Antibody variants against a cellobiose-specific PTS IIB component

The surface this antibody covers combines several helices, a short stretch of strand and the loops between them, with a methionine and a neighboring arginine at the heart of the patch. It belongs to the cellobiose-specific IIB component of a phosphotransferase system (PTS) from Clostridiaceae.

Target sequence: MVNILLVCNAGMSTSILVEKMKKAAAEKGIEAKIWALSSVEAKKTKEEVDVVLVAPQLKFAAKDIQNSFKDKPLGVIDMRIYGTIDGVGALEQAVNLIK

Starting antibody Fv: VH: EVQLVESGGGLVQPGGSLRLSCAASGFTIGDYYMNWVRQAPGKGLEWVGEIRSKQTNSTTHYAESVKGRFTISRDDSKNSLYLQMNSLKTEDTAVYYCARLQNGYIFENGKYDTKAPWGQGTTVTVSS VL: DIVMTQTPLSLSVTPGQPASISCKSSQSLLFAGLNYFVNWVLQKPGQSPQRLIYEVSNRDSGVPDRFSGSGSGTDFTLKISRVEAEDVGVYYCMQWLLLDTFGQGTKLEIK

Computed backbone of the complex, before any changes:
Amino acid sequence: MVNILLVCNAGMSTSILVEKMKKAAAEKGIEAKIWALSSVEAKKTKEEVDVVLVAPQLKFAAKDIQNSFKDKPLGVIDMRIYGTIDGVGALEQAVNLIK
Amino acid sequence: EVQLVESGGGLVQPGGSLRLSCAASGFTIGDYYMNWVRQAPGKGLEWVGEIRSKQTNSTTHYAESVKGRFTISRDDSKNSLYLQMNSLKTEDTAVYYCARLQNGYIFENGKYDTKAPWGQGTTVTVSS
Amino acid sequence: DIVMTQTPLSLSVTPGQPASISCKSSQSLLFAGLNYFVNWVLQKPGQSPQRLIYEVSNRDSGVPDRFSGSGSGTDFTLKISRVEAEDVGVYYCMQWLLLDTFGQGTKLEIK
């Protein structure tokens, strides 16, 4: 079970991306929990997190977000992956950060 | 200081092959998208193709004009980018640049890296 | 493919005067709330290209503040508030949303 947190200031594109990532995980046989929080919510969460993906709109805040997840891999979602709502690409990015 | 240096250009006949190299220094090439861009004599810039970062699975993508004939690869141990050009045509005559066109996020220091180096270019001439 | 159309294709400017270059894309580059997918590149005579502006409006390091980029959707502009002799060269817009494509280039000359 891989716990993948997306940090974003929400919107329909992020919700669609999460659903496409879940579909990609199922198709690849990867057991994953995938959800999204705002930056404020992410800093307060008690949920178990294995990897953090930060939306491109928050790229300059990524270091500040990292402070709430000190020992966890964190990356900024590739702008093309986010912009084309590429669930496979986003899932692969999360998995590559763990490795 | 970040730097890219191309090599391997030369004169080749139509139907021939040539391999270009691009040596990177001052940054880890696999952390970024890397691109080949060409410029035919007296013409503008034309994107040739890319290899994406290791984080984005090192996938390759090509302009339609070169698809099936050109192959981009990266050797992380040598910090180098390559362009294999097969079935060359006279319209492939150009100066070839390697370049970083997109910014990158460096996880290790939490910094959004906004450097975009271009090499000096290497000339490919396809002529009978 | 996304086509990037630049206007004008050439311009001749008296030093100290402003210059403006338009770039129009064949489809919107505003996607998923992101307005990032245009860069501007300058090629000075006899030199390799260099990026001037990234993500629509951000100047690269070392680029003078007389250069500014703006735009959204399909319409993008590069402005030079006061042209100097060192600004001569060919300016390209480029998009990077769907693969990469360059505009035709705009040649800037000094009168």

HC and LC mark residues of the antibody's heavy and light chains, and numbering runs sequentially along each chain. All structures and outcomes are computed rather than measured, and reflect how a prediction rates each variant's interface. Every variant is built on and compared with the parent, the best design so far.

What does HC Gln55→Thr do in CDR-H2? The change is predicted to be harmless but no help, so the parent stays. Glutamine hydrogen-bonds to target Gln93 and rests against both it and target Leu97. Threonine keeps only the backbone hydrogen bond to target Asn96, which suggests that those side-chain contacts contribute little.

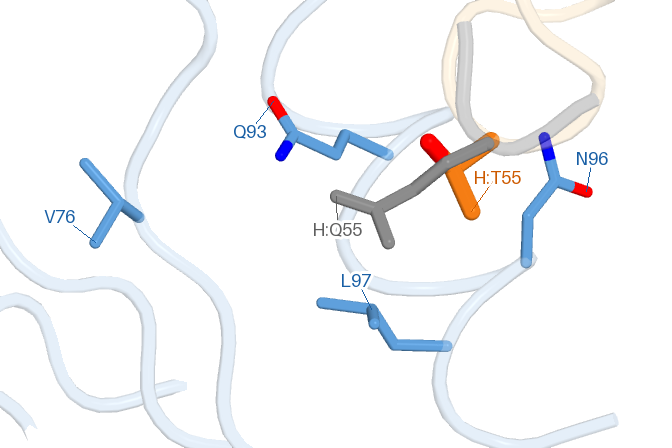
HC Gln55→Thr, with the old side chain gray, the new one orange, and target Val76, Gln93, Asn96 and Leu97 blue. Each close-up shows one of several predicted models, with close polar atoms joined by dashes; the discussion ignores those that don't recur across predictions.

How does LC Ala32→Val fare in CDR-L1? The modelled interface holds level, and alanine remains. Valine extends the contact with target Gly83 to target Ser13, Tyr82 and Ile85, while HC Asn57 loses its hydrogen bond to target Asn96. The gain and loss may offset each other.

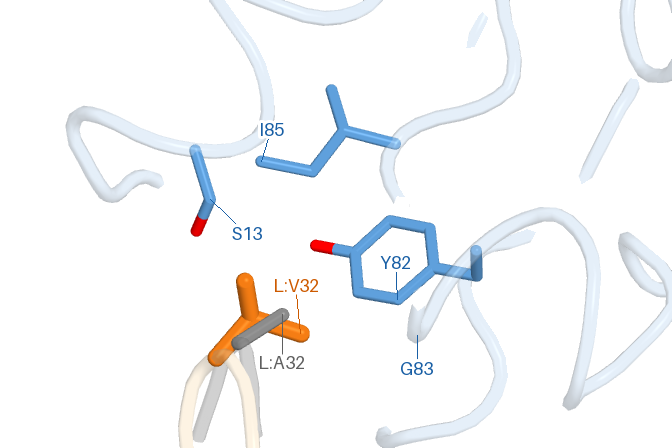
LC Ala32→Val with target Ser13, Tyr82, Gly83 and Ile85.

What follows from HC Thr56→Leu in CDR-H2? The modelled interface improves, and this variant becomes the parent. Threonine lies against target Asp78 alone, whereas leucine also reaches target Ile81 and Gln93. The longer, nonpolar side chain probably helps by covering hydrophobic surface on that isoleucine.

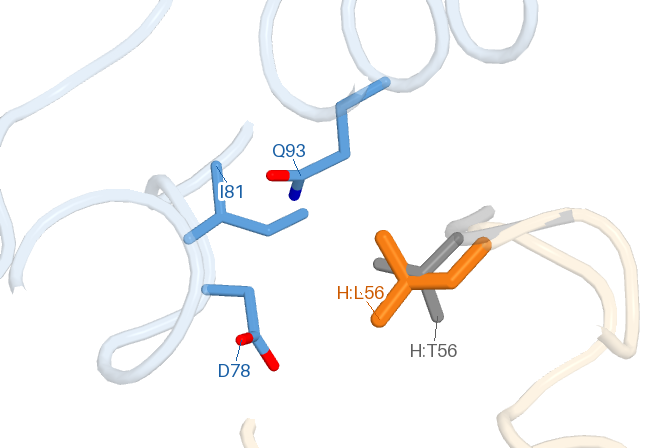
HC Thr56→Leu with target Asp78, Ile81 and Gln93.

What about HC Gly110→Phe in CDR-H3? It is expected to enhance affinity and is carried forward. Glycine, with no side chain, only grazes target Lys63. The phenyl ring settles against Ala62, Lys63 and Gln66 on a target helix. Lysine and glutamine have nonpolar stems beneath their polar tips, and together with alanine these likely make a good seat for a ring.

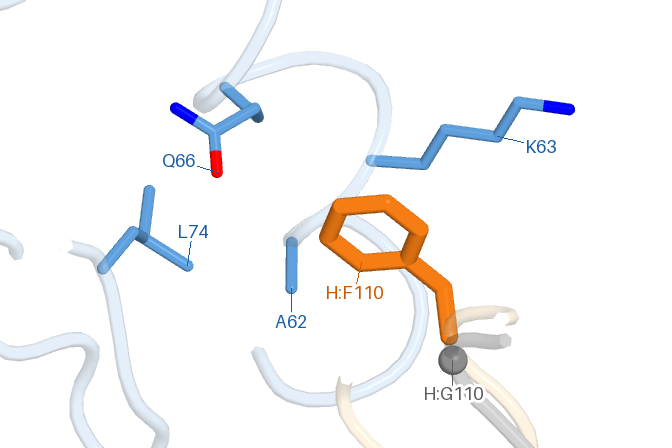
HC Gly110→Phe with target Ala62, Lys63, Gln66 and Leu74.

How does the pair HC Phe107→Val + LC Tyr36→Asn compare? The modelled interaction gets stronger, and both changes enter the parent. In CDR-H3, valine retains the ring's contact with target Leu74 but gives up target Gly75. In CDR-L1, asparagine meets target Met79 as tyrosine does. These contacts do not explain the gain, and neither change can be credited alone.

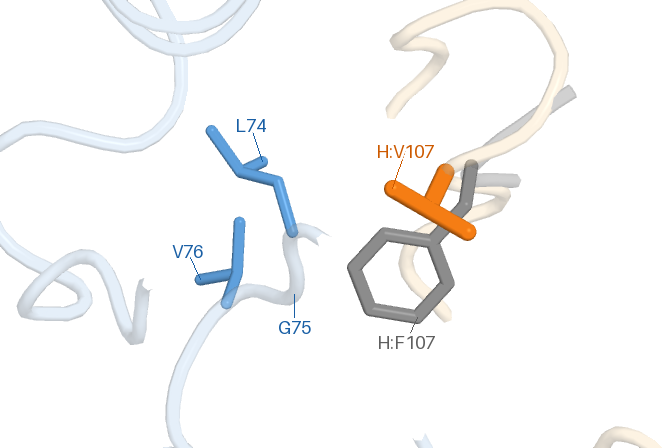
HC Phe107→Val with target Leu74, Gly75 and Val76.

What is the effect of LC Phe31→Gln in CDR-L1? It is computed to be favorable and is kept. Phenylalanine covers target Gly83 and Thr84, while glutamine touches only the glycine. Nearby, LC Leu34 picks up contacts with target Pro56 and Met79, so replacing the ring may let the loop sit better against these nonpolar residues.

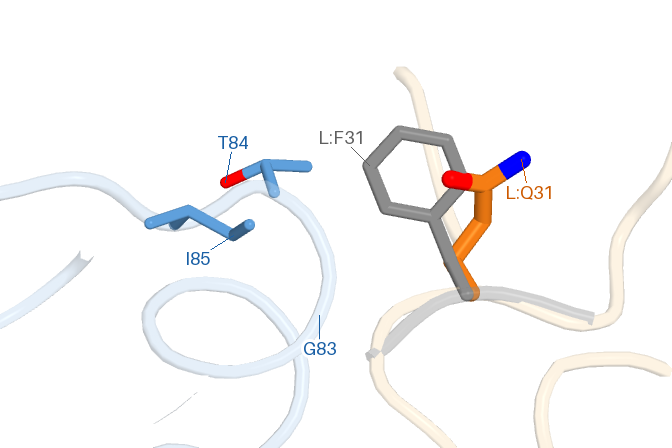
LC Phe31→Gln with target Gly83, Thr84 and Ile85.

Where does LC Leu99→Asp in CDR-L3 lead? Predicted binding is about the same, and the parent stands. Both side chains only brush target Arg80, and the new negative charge forms no salt bridge with it. LC Leu97 gains a backbone hydrogen bond to that arginine, with no evident benefit.

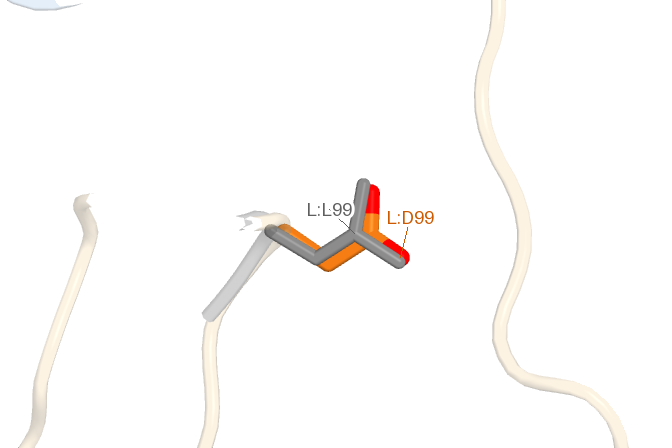
LC Leu99→Asp, with no target residue close enough to be drawn.

What does HC Lys54→Arg do in CDR-H2? It is computed to be neutral and is not adopted. Either residue makes only glancing contact with target Asn96, so exchanging one positive side chain for another probably alters little that the target encounters.

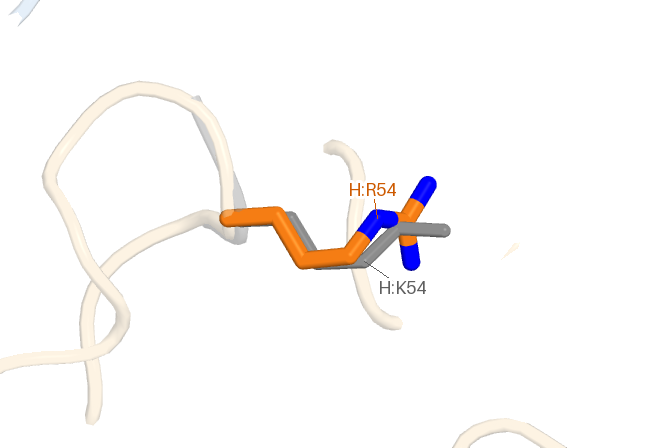
HC Lys54→Arg, with no target residue near enough to appear.

How does LC Phe37→His + LC Leu97→Tyr fare? The modelled interface deteriorates, so the parent is retained. In CDR-L1, phenylalanine presses against target Met79 and Arg80, which the smaller, more polar histidine hardly reaches. HC Tyr33 also loses its contact with that arginine. In CDR-L3, tyrosine adds target Gly83 to leucine's contact with target Thr84. Looser packing around the methionine and arginine is a plausible cause, though this variant alone cannot separate the changes.

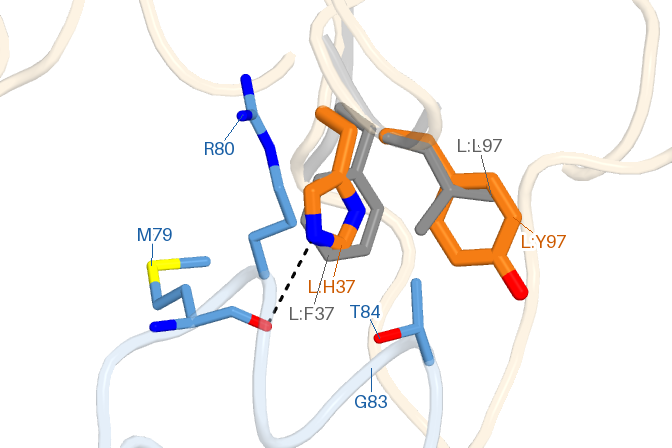
LC Phe37→His + LC Leu97→Tyr with target Met79, Arg80, Gly83 and Thr84.

What happens with HC Tyr112→Arg in CDR-H3? The change is expected to reduce affinity and is dropped. Tyrosine lies against target Lys59 and Phe60, whereas arginine finds no lasting partner. Losing the aromatic packing is the likely cost, and a positive charge near the lysine may add to it. HC Gln55 gains packing against target Gln93, evidently too little to compensate.

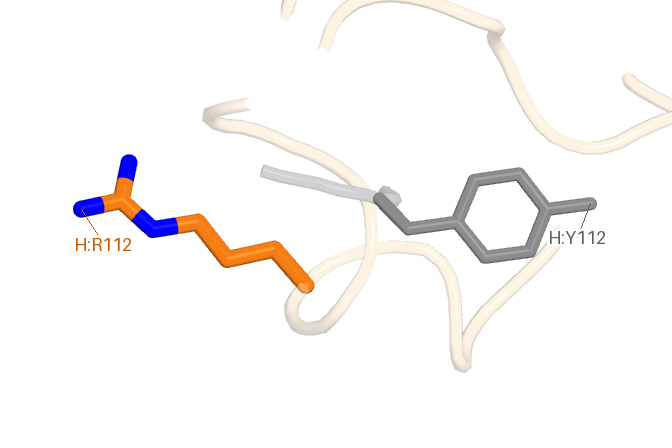
HC Tyr112→Arg, with the old binder laid onto the new pose and no target residue close enough to be drawn.

What comes of LC Leu99→Gly in CDR-L3? The modelled interaction is essentially unchanged, and leucine stays. Glycine, like leucine, sits at the fringe of target Arg80. With aspartate also neutral here, this side chain appears to matter little to the interface.

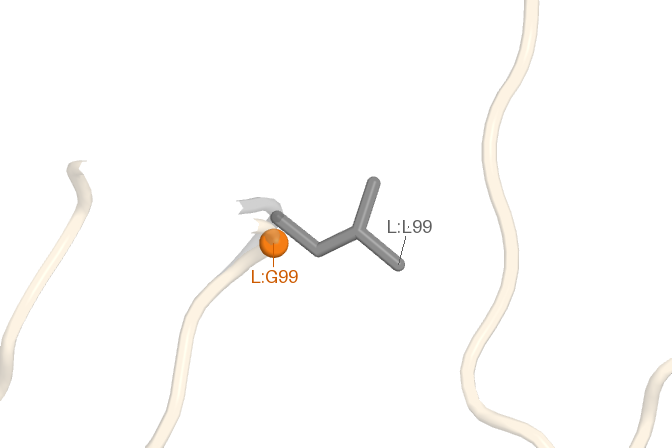
LC Leu99→Gly, with no target residue within drawing range.

What about LC Trp96→Phe + LC Asp100→Thr, both in CDR-L3? The pair is predicted to be harmless, without displacing the parent. Phenylalanine preserves tryptophan's contact with target Met79 and its backbone hydrogen bond to target Arg80, and also leans on that arginine. Threonine loses aspartate's salt bridge to the same arginine and makes no stable contact. Elsewhere, HC Gln102 gains a hydrogen bond to target Arg80 and LC Leu97 reaches target Gly83. Either these gains compensate, or the salt bridge is worth little.

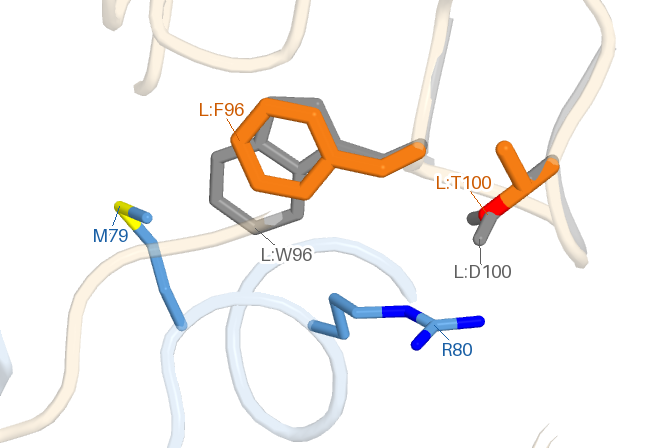
LC Trp96→Phe + LC Asp100→Thr with target Met79 and Arg80.

How does LC Asn36→Pro compare in CDR-L1? The modelled interface neither improves nor deteriorates, so asparagine remains. Both residues touch target Met79, and with proline present LC Leu97 gains a backbone hydrogen bond to target Arg80. The loop seems to accommodate proline's constrained backbone.

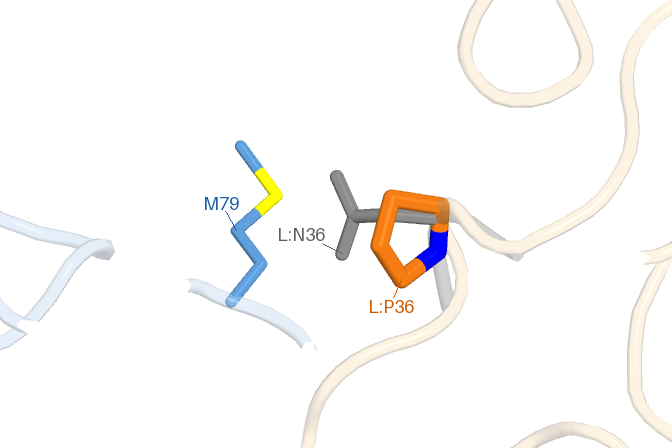
LC Asn36→Pro with target Met79.

What is the effect of LC Asp100→Leu in CDR-L3? Expected affinity stays about level, and the parent is unchanged. The salt bridge to target Arg80 disappears, and leucine makes no persistent contact in its place. That bridge therefore looks dispensable, perhaps because HC Glu50 also pairs with the arginine.

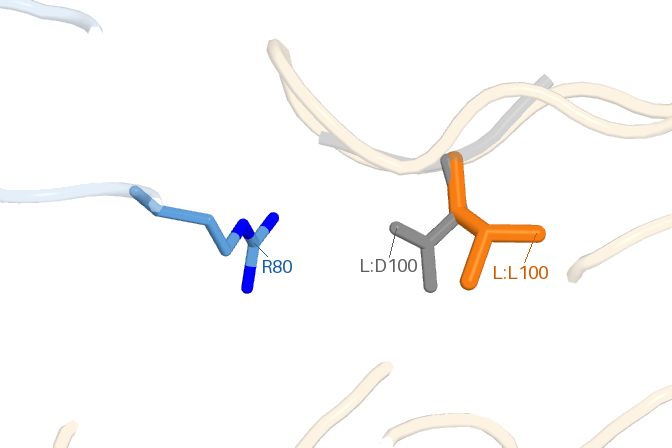
LC Asp100→Leu with target Arg80.

What does LC Leu97→Tyr do on its own? It is computed to be neutral and is not carried forward. Tyrosine keeps the contact with target Thr84, extends over target Gly83 and hydrogen-bonds to that glycine's backbone, all without a clear gain. This points to LC Phe37→His as the likely source of harm in the earlier pair, although histidine is never tried alone.

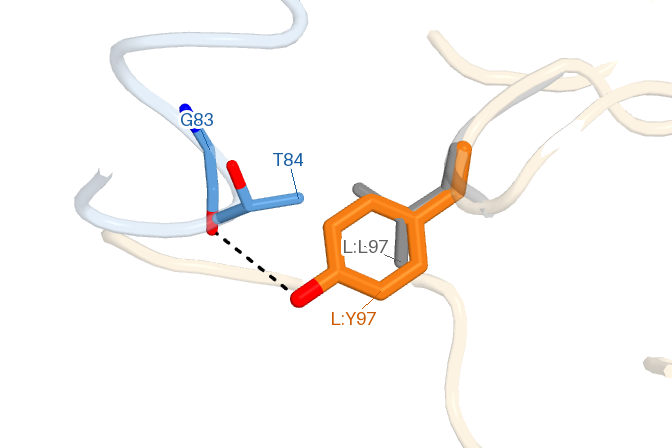
LC Leu97→Tyr with target Gly83 and Thr84.

The best design overall carries HC Thr56→Leu + HC Phe107→Val + HC Gly110→Phe + LC Phe31→Gln + LC Tyr36→Asn. Its modelled interface is far better than that of the starting design and is predicted with confidence.

Final sequence: VH: EVQLVESGGGLVQPGGSLRLSCAASGFTIGDYYMNWVRQAPGKGLEWVGEIRSKQLNSTTHYAESVKGRFTISRDDSKNSLYLQMNSLKTEDTAVYYCARLQNGYIVENFKYDTKAPWGQGTTVTVSS VL: DIVMTQTPLSLSVTPGQPASISCKSSQSLLQAGLNNFVNWVLQKPGQSPQRLIYEVSNRDSGVPDRFSGSGSGTDFTLKISRVEAEDVGVYYCMQWLLLDTFGQGTKLEIK

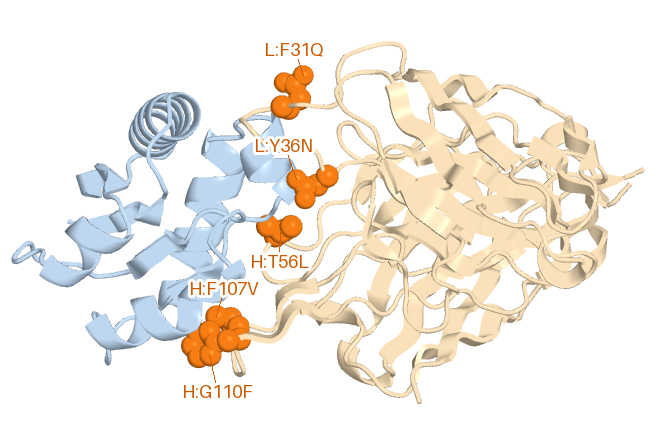
The whole final complex, with the target pale blue, the binder pale orange and the side chains that differ from the start as orange spheres.

What, then, does this target want from a binder? The predictions favor nonpolar and aromatic side chains laid against its helices: HC Leu56 beside target Ile81, HC Phe110 over target Ala62, Lys63 and Gln66, and HC Tyr112 against target Lys59 and Phe60. Around target Met79 and Arg80, they appear to favor keeping LC Phe37, supported by an aromatic residue at LC position 96. They also prefer glutamine to phenylalanine at LC position 31, and the smaller HC Val107 and LC Asn36 as a pair, so bulk is useful only in certain places.

The best model also retains polar links from HC Tyr33 to target Asp78, HC Glu50 to target Arg80, and HC Asn57 to target Glu92 and Asn96, though no variant replaces those antibody residues. The changes tried at HC positions 54 and 55 and LC positions 32, 97, 99 and 100 offer no predicted advantage, even where they add contacts. The predictions argue against arginine at HC position 112 and, less directly, histidine at LC position 37, both of which give up aromatic packing against the target.